# Minibinder design review: a Hypoxylaceae lytic polysaccharide monooxygenase

The target is a lytic polysaccharide monooxygenase from Hypoxylaceae, possibly a single domain of the protein.

Target sequence: MQVTAFLTTIALAGSALATVPSAYINVEASHGGAGNGLTNNTISVPIDTTYTNPTYLNAVSTLYLIGASEGVPVDSITCTPYQSTDGTGTHGLPFNSKTPSYLSTNTVQVGSIVCHTA

Starting binder sequence: DENLEDYLIFGLGDNPEDFGRLSERRQLRIARAIFDSLAGGRASERDARRIVRRFVRDVRRARSADEILRAFRRLFRDIERAQ

All structures and outcomes here are computed predictions, and none has been tested experimentally.

## D14I

The first candidate carries D14I, and predicted affinity decreases. The binder's D14 lies in the loop after helix 1, where it only grazes target T107 and V108. With isoleucine there, the binder has no reliable placement on the target. Such light contacts explain little, though a branched hydrophobic residue may suit this loop less well than aspartate. The starting sequence remains the working design.

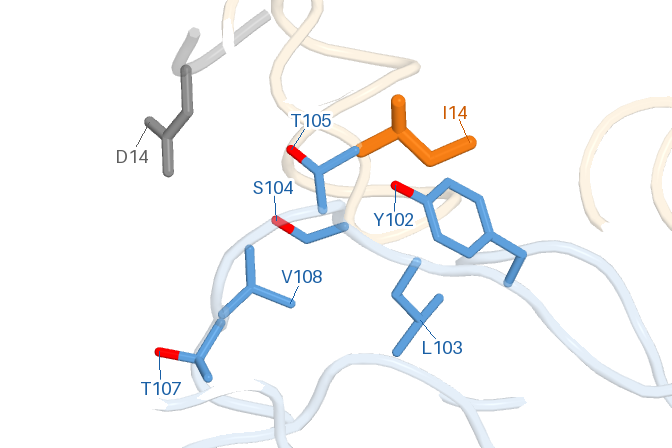
D14I overlaid on the earlier design's pose near target Y102 to T105, T107 and V108, with the old side chain gray, the new one orange and target residues blue. In every panel, a dashed line is a polar contact in that particular model; the text follows the consensus of the predictions, so the two can differ.

## I9N

With I9N in helix 1, predicted affinity increases sharply. The isoleucine just brushes target T90, and the asparagine has no lasting target contact. The gains appear elsewhere: binder L12 forms a backbone-to-backbone hydrogen bond with target L103, and binder D18 takes over from F19 in packing against target T105. The benefit therefore seems indirect, perhaps because the smaller, polar side chain lets the end of the helix settle differently. This candidate becomes the working design.

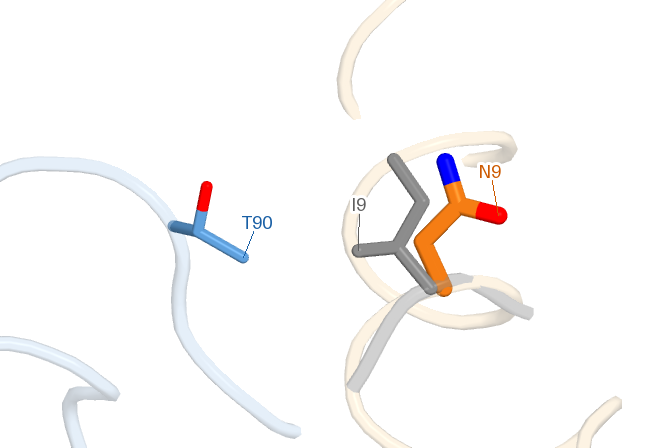
I9N beside target T90.

## F10S

F10S brings a large decrease in predicted affinity. The binder's F10 projects from helix 1 into a patch formed by target Y82, Q83, H91, G92, V108 and V110. Serine is too small to cover that surface, and no credible binding pose remains. The ring probably serves as an anchor, and the working design keeps it.

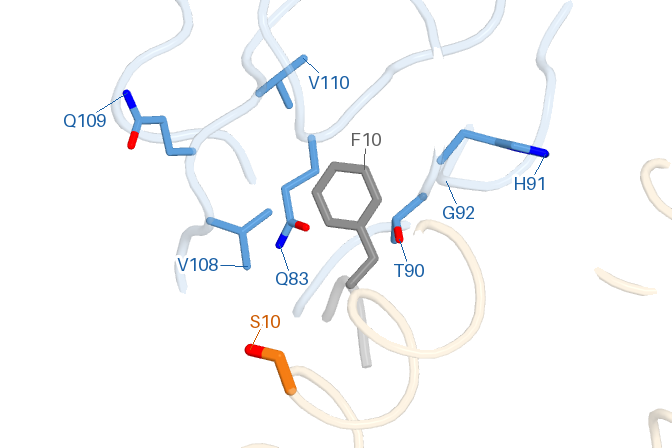
F10S overlaid on the earlier design's pose, with target Q83, T90 to G92 and V108 to V110.

## F19L

Predicted affinity decreases steeply with F19L. In binder helix 2, F19 makes only glancing contact with target Y102 and T105, whereas leucine packs against T105. The contacts do not explain the loss. The ring may support the binder's own fold in a way that a smaller hydrophobic residue cannot, and the mutation is dropped.

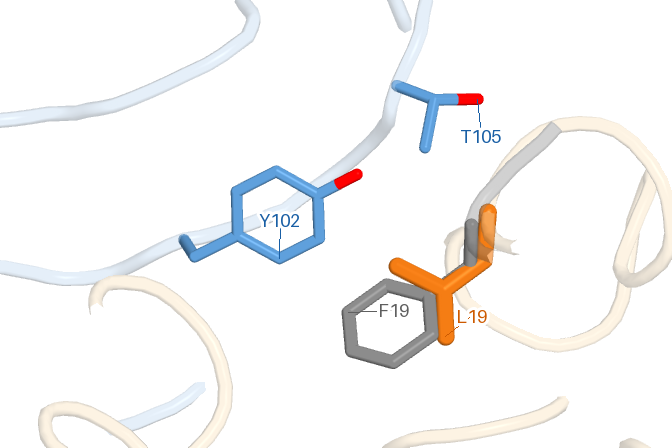
F19L near target Y102 and T105.

## D14E

The next candidate is D14E, whose predicted affinity decreases greatly. The binder's aspartate skims target V108, while glutamate holds no steady contact. Since the charge is unchanged and isoleucine also fares poorly, the loop may depend on the short polar shape of aspartate, which often stabilizes turns. D14 stays.

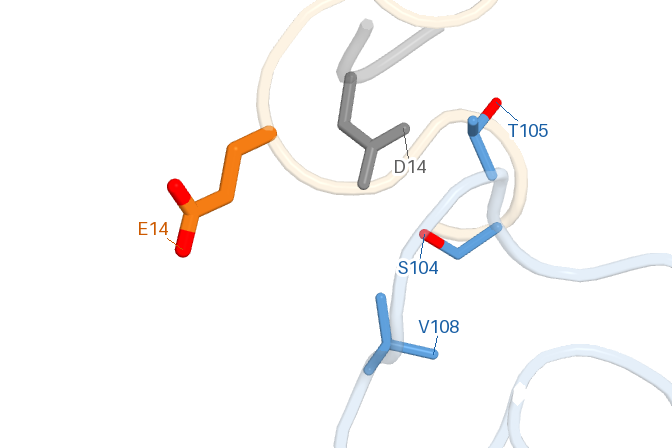
D14E near target S104, T105 and V108.

## D18P

For D18P, predicted affinity decreases by a wide margin. D18, in binder helix 2, rests against target T105, and the proline candidate cannot be placed with confidence. Proline removes a polar side chain and restricts the backbone, either of which could unsettle this edge of the interface. The working design is unchanged.

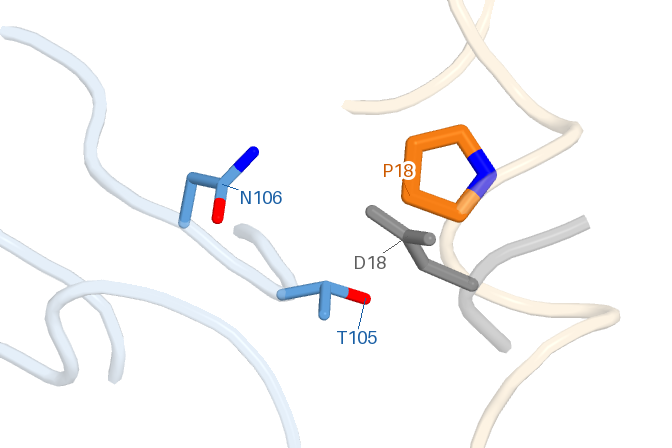
D18P beside target T105 and N106.

## F10W

F10W produces a large increase in predicted affinity. Like phenylalanine, the binder's tryptophan packs against target Y82, Q83, H91, V108 and V110. It gives up G92 but reaches T90 and L103. The broader indole ring probably fills the patch more completely, lying across both hydrophobic side chains and the flanks of polar ones. The working design now carries I9N and F10W.

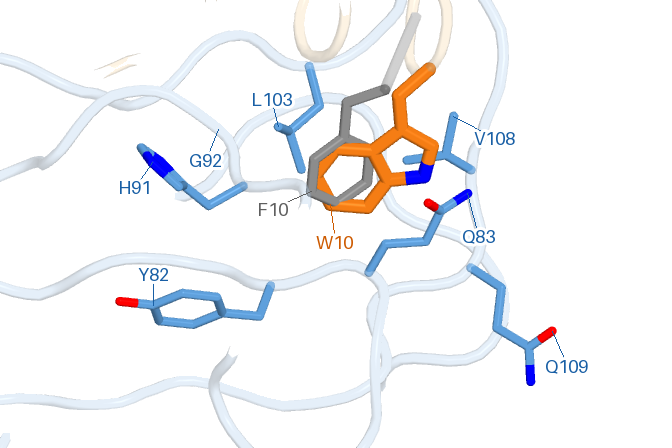
F10W among target Y82, Q83, H91, G92, L103, V108 and Q109.

## F19N

With F19N, predicted affinity decreases substantially. In the current working design, binder F19 packs against target Y102, one aromatic residue on another. Asparagine offers little nonpolar surface, and the candidate has no dependable pose. Together with the leucine result, this suggests that the size or flatness of the ring matters, so F19 is retained.

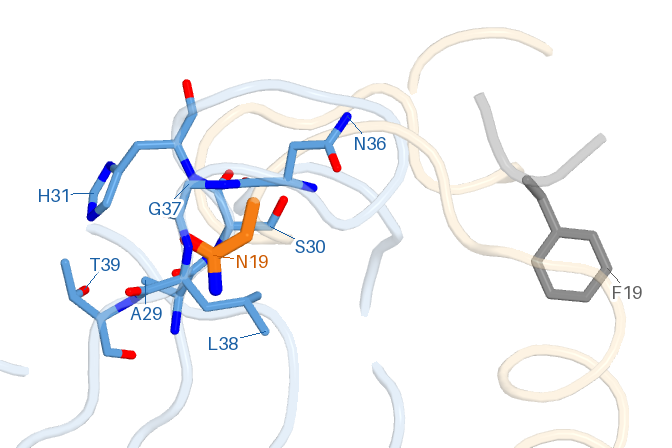
F19N overlaid on the earlier design's pose, with target A29 to H31 and N36 to T39.

## G11E

G11E causes a steep decrease in predicted affinity. The binder's G11, in helix 1, hydrogen-bonds through its backbone to target S104. With glutamate, the way the two chains meet becomes uncertain. Glycine probably permits a close approach that a long, charged side chain obstructs, and it stays in the working design.

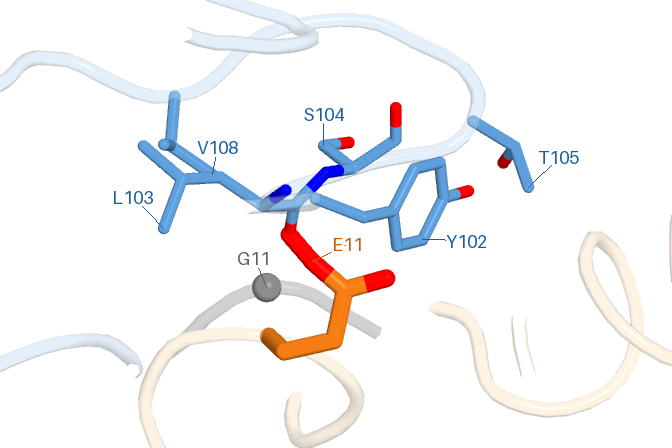
G11E near target Y102 to T105 and V108.

## W10T

Predicted affinity decreases heavily with W10T. The binder's tryptophan spans the target patch from Y82 and H91 to L103 and V110, and the threonine candidate lacks a trustworthy pose. Threonine has a methyl group that serine lacks, but this is apparently no substitute for a broad ring. W10 is kept.

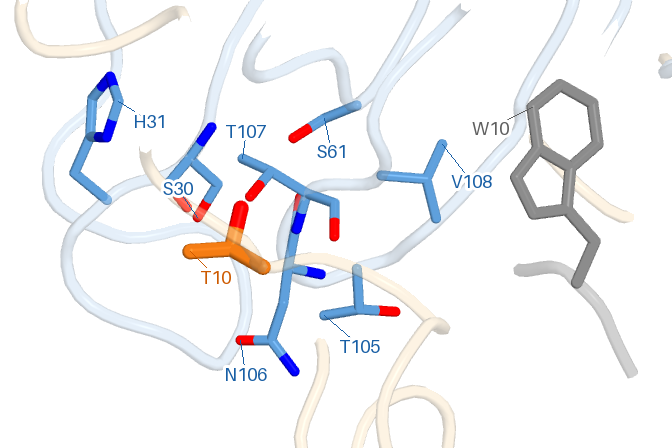
W10T overlaid on the earlier design's pose, with target S30, H31, S61 and T105 to V108.

## F19E

The F19E candidate shows a large decrease in predicted affinity. The ring's packing against target Y102 disappears, and glutamate finds no stable partner. The binder also shifts on the target, so that its D18 leaves target T105 and its L22 leaves target A34. F19 thus appears to help position the whole region around helix 2, and the mutation is set aside.

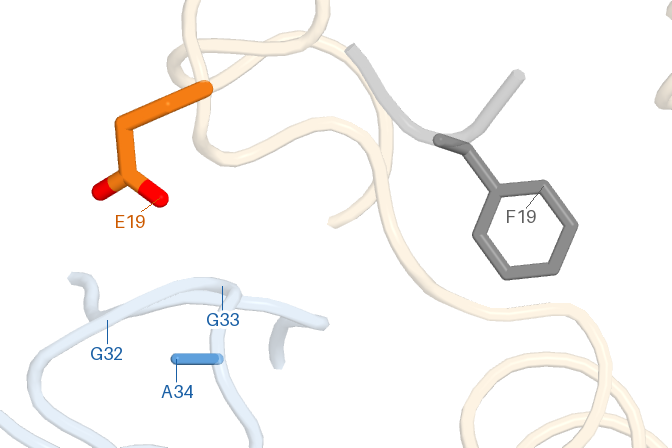
F19E with the earlier binder overlaid on the new pose, near target G32, G33 and A34.

## L12Y

L12Y leaves predicted affinity about the same. Leucine, in binder helix 1, packs against target Y102, while tyrosine lies against L103 and S104 instead. Binder N3 also gains a hydrogen bond to the backbone of target H91, and binder A33 moves from target P100 to Y102. These exchanges seem to balance, suggesting room for a larger residue but no advantage in one. The working design keeps L12.

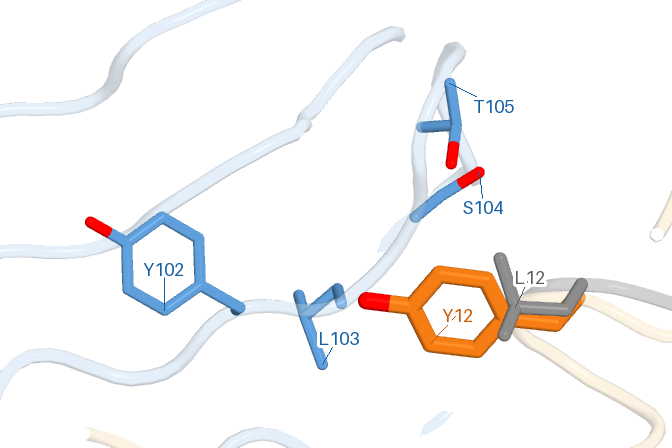
L12Y alongside target Y102 to T105.

## Y7V

Predicted affinity decreases with Y7V. The binder's Y7, in helix 1, packs against target G92 and L93 and hydrogen-bonds to the backbone of target Y102. Valine preserves the packing but loses that bond, and a new hydrogen bond from binder D14 to target S104 does not make up the difference. Tyrosine's reach and hydroxyl group probably both contribute, so Y7 remains.

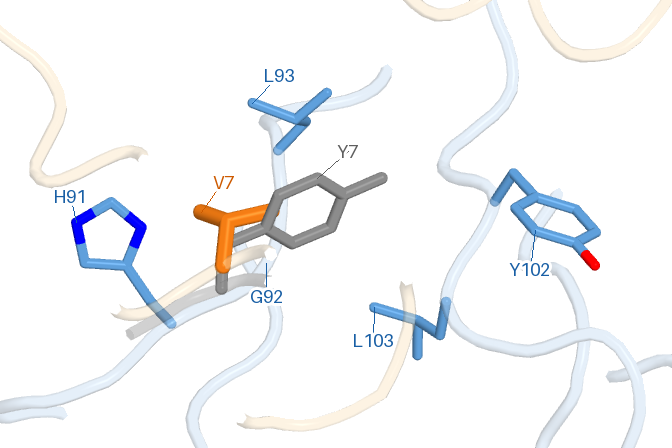
Y7V near target H91 to L93, Y102 and L103.

## I34F

I34F leads to a marked decrease in predicted affinity. Both isoleucine and phenylalanine pack against target L93 from binder helix 3, so the contacts alone give no reason. The bulkier ring may crowd a space that is already well filled, or disturb the packing between the binder's helices. The mutation is not carried forward.

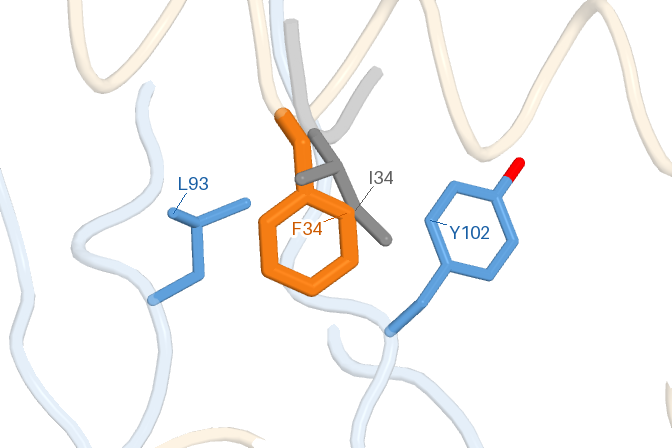
I34F near target L93 and Y102.

## I30P

With I30P, predicted affinity is essentially unchanged. Proline in binder helix 3 packs against target Y102 as isoleucine does, and binder L22 gains contact with target G33. Proline often disrupts helices, but here its nonpolar ring seems an adequate partner for the tyrosine. With no clear gain, the working design retains I30.

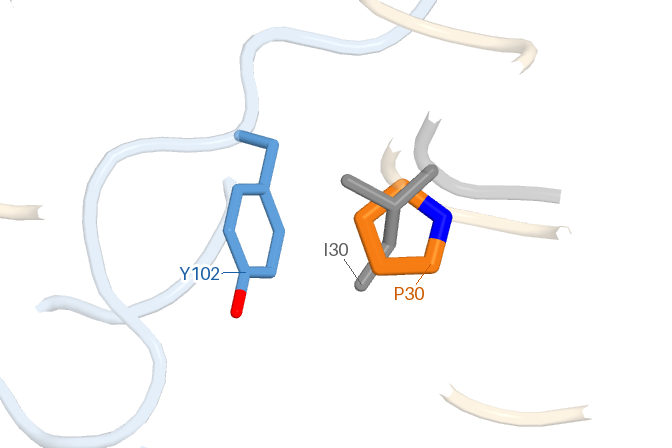
I30P beside target Y102.

## D1E

D1E makes no appreciable difference to predicted affinity. Neither residue maintains contact with the target from the binder's N-terminus. A neutral result is reasonable for a swap that conserves charge away from the interface, and D1 stays.

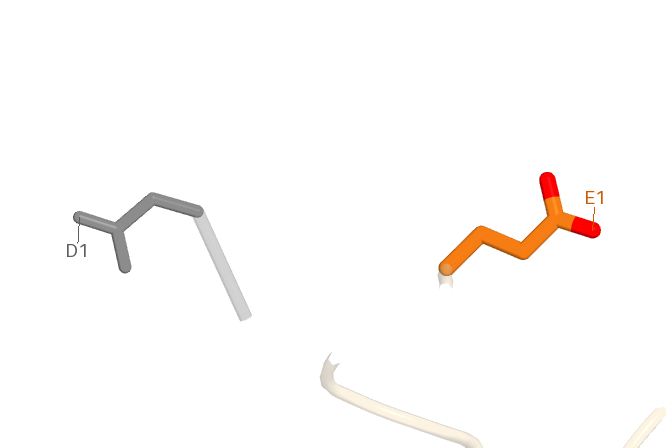
D1E with the earlier binder overlaid on the new pose, and no target residue close enough to be drawn.

## W10Q

For W10Q, predicted affinity decreases drastically. Tryptophan's packing against target Y82, H91, L103 and their neighbors gives way to an uncertain pose. Glutamine reaches farther than serine or threonine, but it is flexible and polar. All three results point to a need for a large, flat, nonpolar surface, and the working design keeps W10.

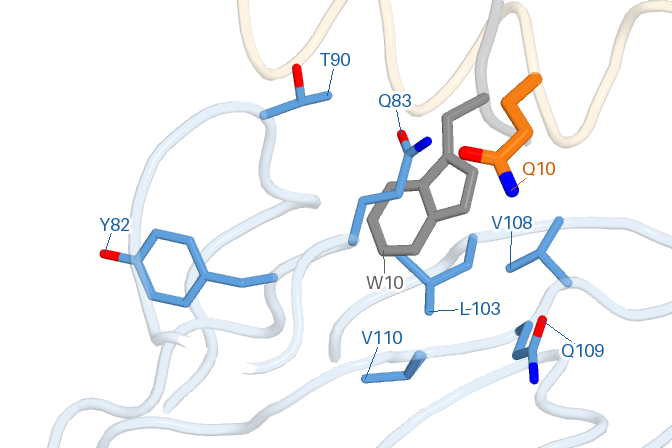
W10Q among target Y82, Q83, T90, L103 and V108 to V110.

## N15D

Predicted affinity holds roughly steady with N15D. In the binder loop after helix 1, asparagine and aspartate each make only marginal contact with target N106. Their shapes are similar, and the added charge seems to matter little at this peripheral position. N15 is retained.

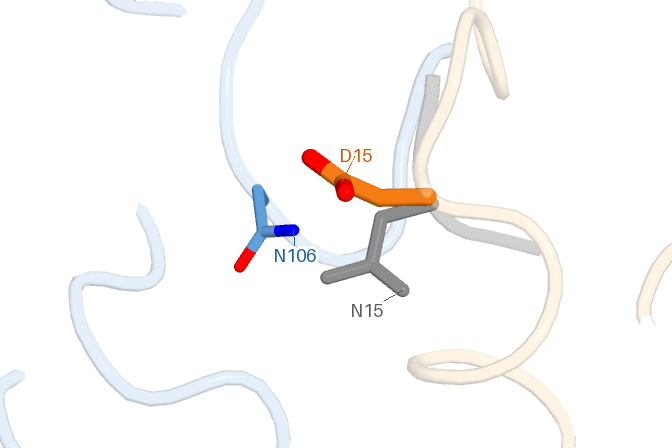
N15D beside target N106.

## L22I

The L22I candidate has much the same predicted affinity as the working design. From the binder loop after helix 2, leucine packs against target A34 and T105, while isoleucine keeps only A34. This particular contact with T105 appears dispensable, but the swap brings no benefit and is not adopted.

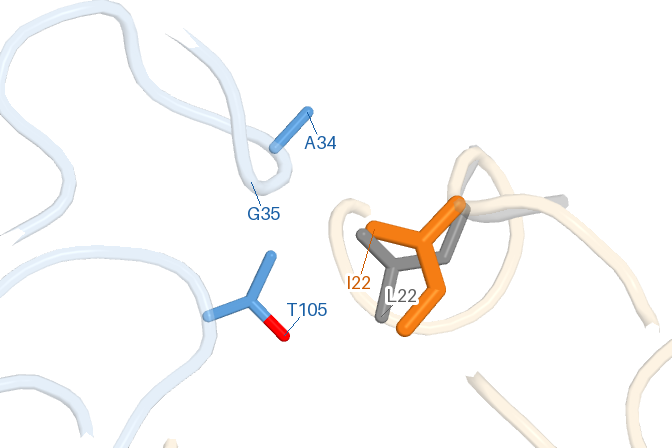
L22I near target A34, G35 and T105.

## The final design

The best design overall carries I9N and F10W, and its predicted affinity is far higher than that of the starting binder. Its interface is modelled with confidence.

Final binder sequence: DENLEDYLNWGLGDNPEDFGRLSERRQLRIARAIFDSLAGGRASERDARRIVRRFVRDVRRARSADEILRAFRRLFRDIERAQ

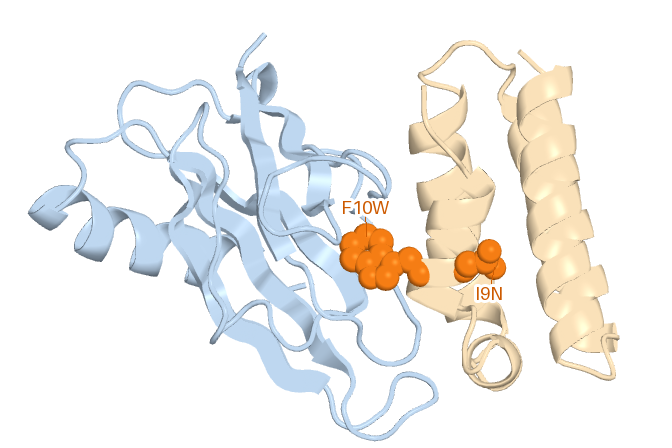
The whole final complex, with the target pale blue, the binder pale orange and the side chains that differ from the start shown as orange spheres.

## What this target wants from a binder

The predictions favor a large aromatic anchor at binder position 10, covering target Y82 on a strand and Q83, T90, H91, L103, V108 and V110 in loops. Tryptophan does best, ahead of phenylalanine, while serine, threonine and glutamine are best avoided. Around this anchor, the favored binder residues are tyrosine at 7, bonding to the backbone of target Y102, and glycine at 11, bonding to target S104. Asparagine is preferred to isoleucine at 9, although it holds no target contact itself.

Target Y102 gathers nonpolar side chains from binder positions 12, 19 and 30. Position 19 favors phenylalanine over leucine, asparagine or glutamate, whereas 12 tolerates tyrosine and 30 tolerates proline. Target L93 is covered by binder Y7, I34, S37 and L38, and extra aromatic bulk at 34 is disfavored. The modelled contacts of binder D6 with target T90, A33 with target P100 and S37 with the backbone of target P94 are not probed by mutations at those positions.

At the edge of the site, the predictions favor keeping the binder's aspartates. D14 is preferred to isoleucine or glutamate despite its scant contact. D18, which packs against target A34 and T105 and hydrogen-bonds to N106, is preferred to proline. Conservative swaps at binder positions 1, 15 and 22 are tolerated but offer no predicted gain.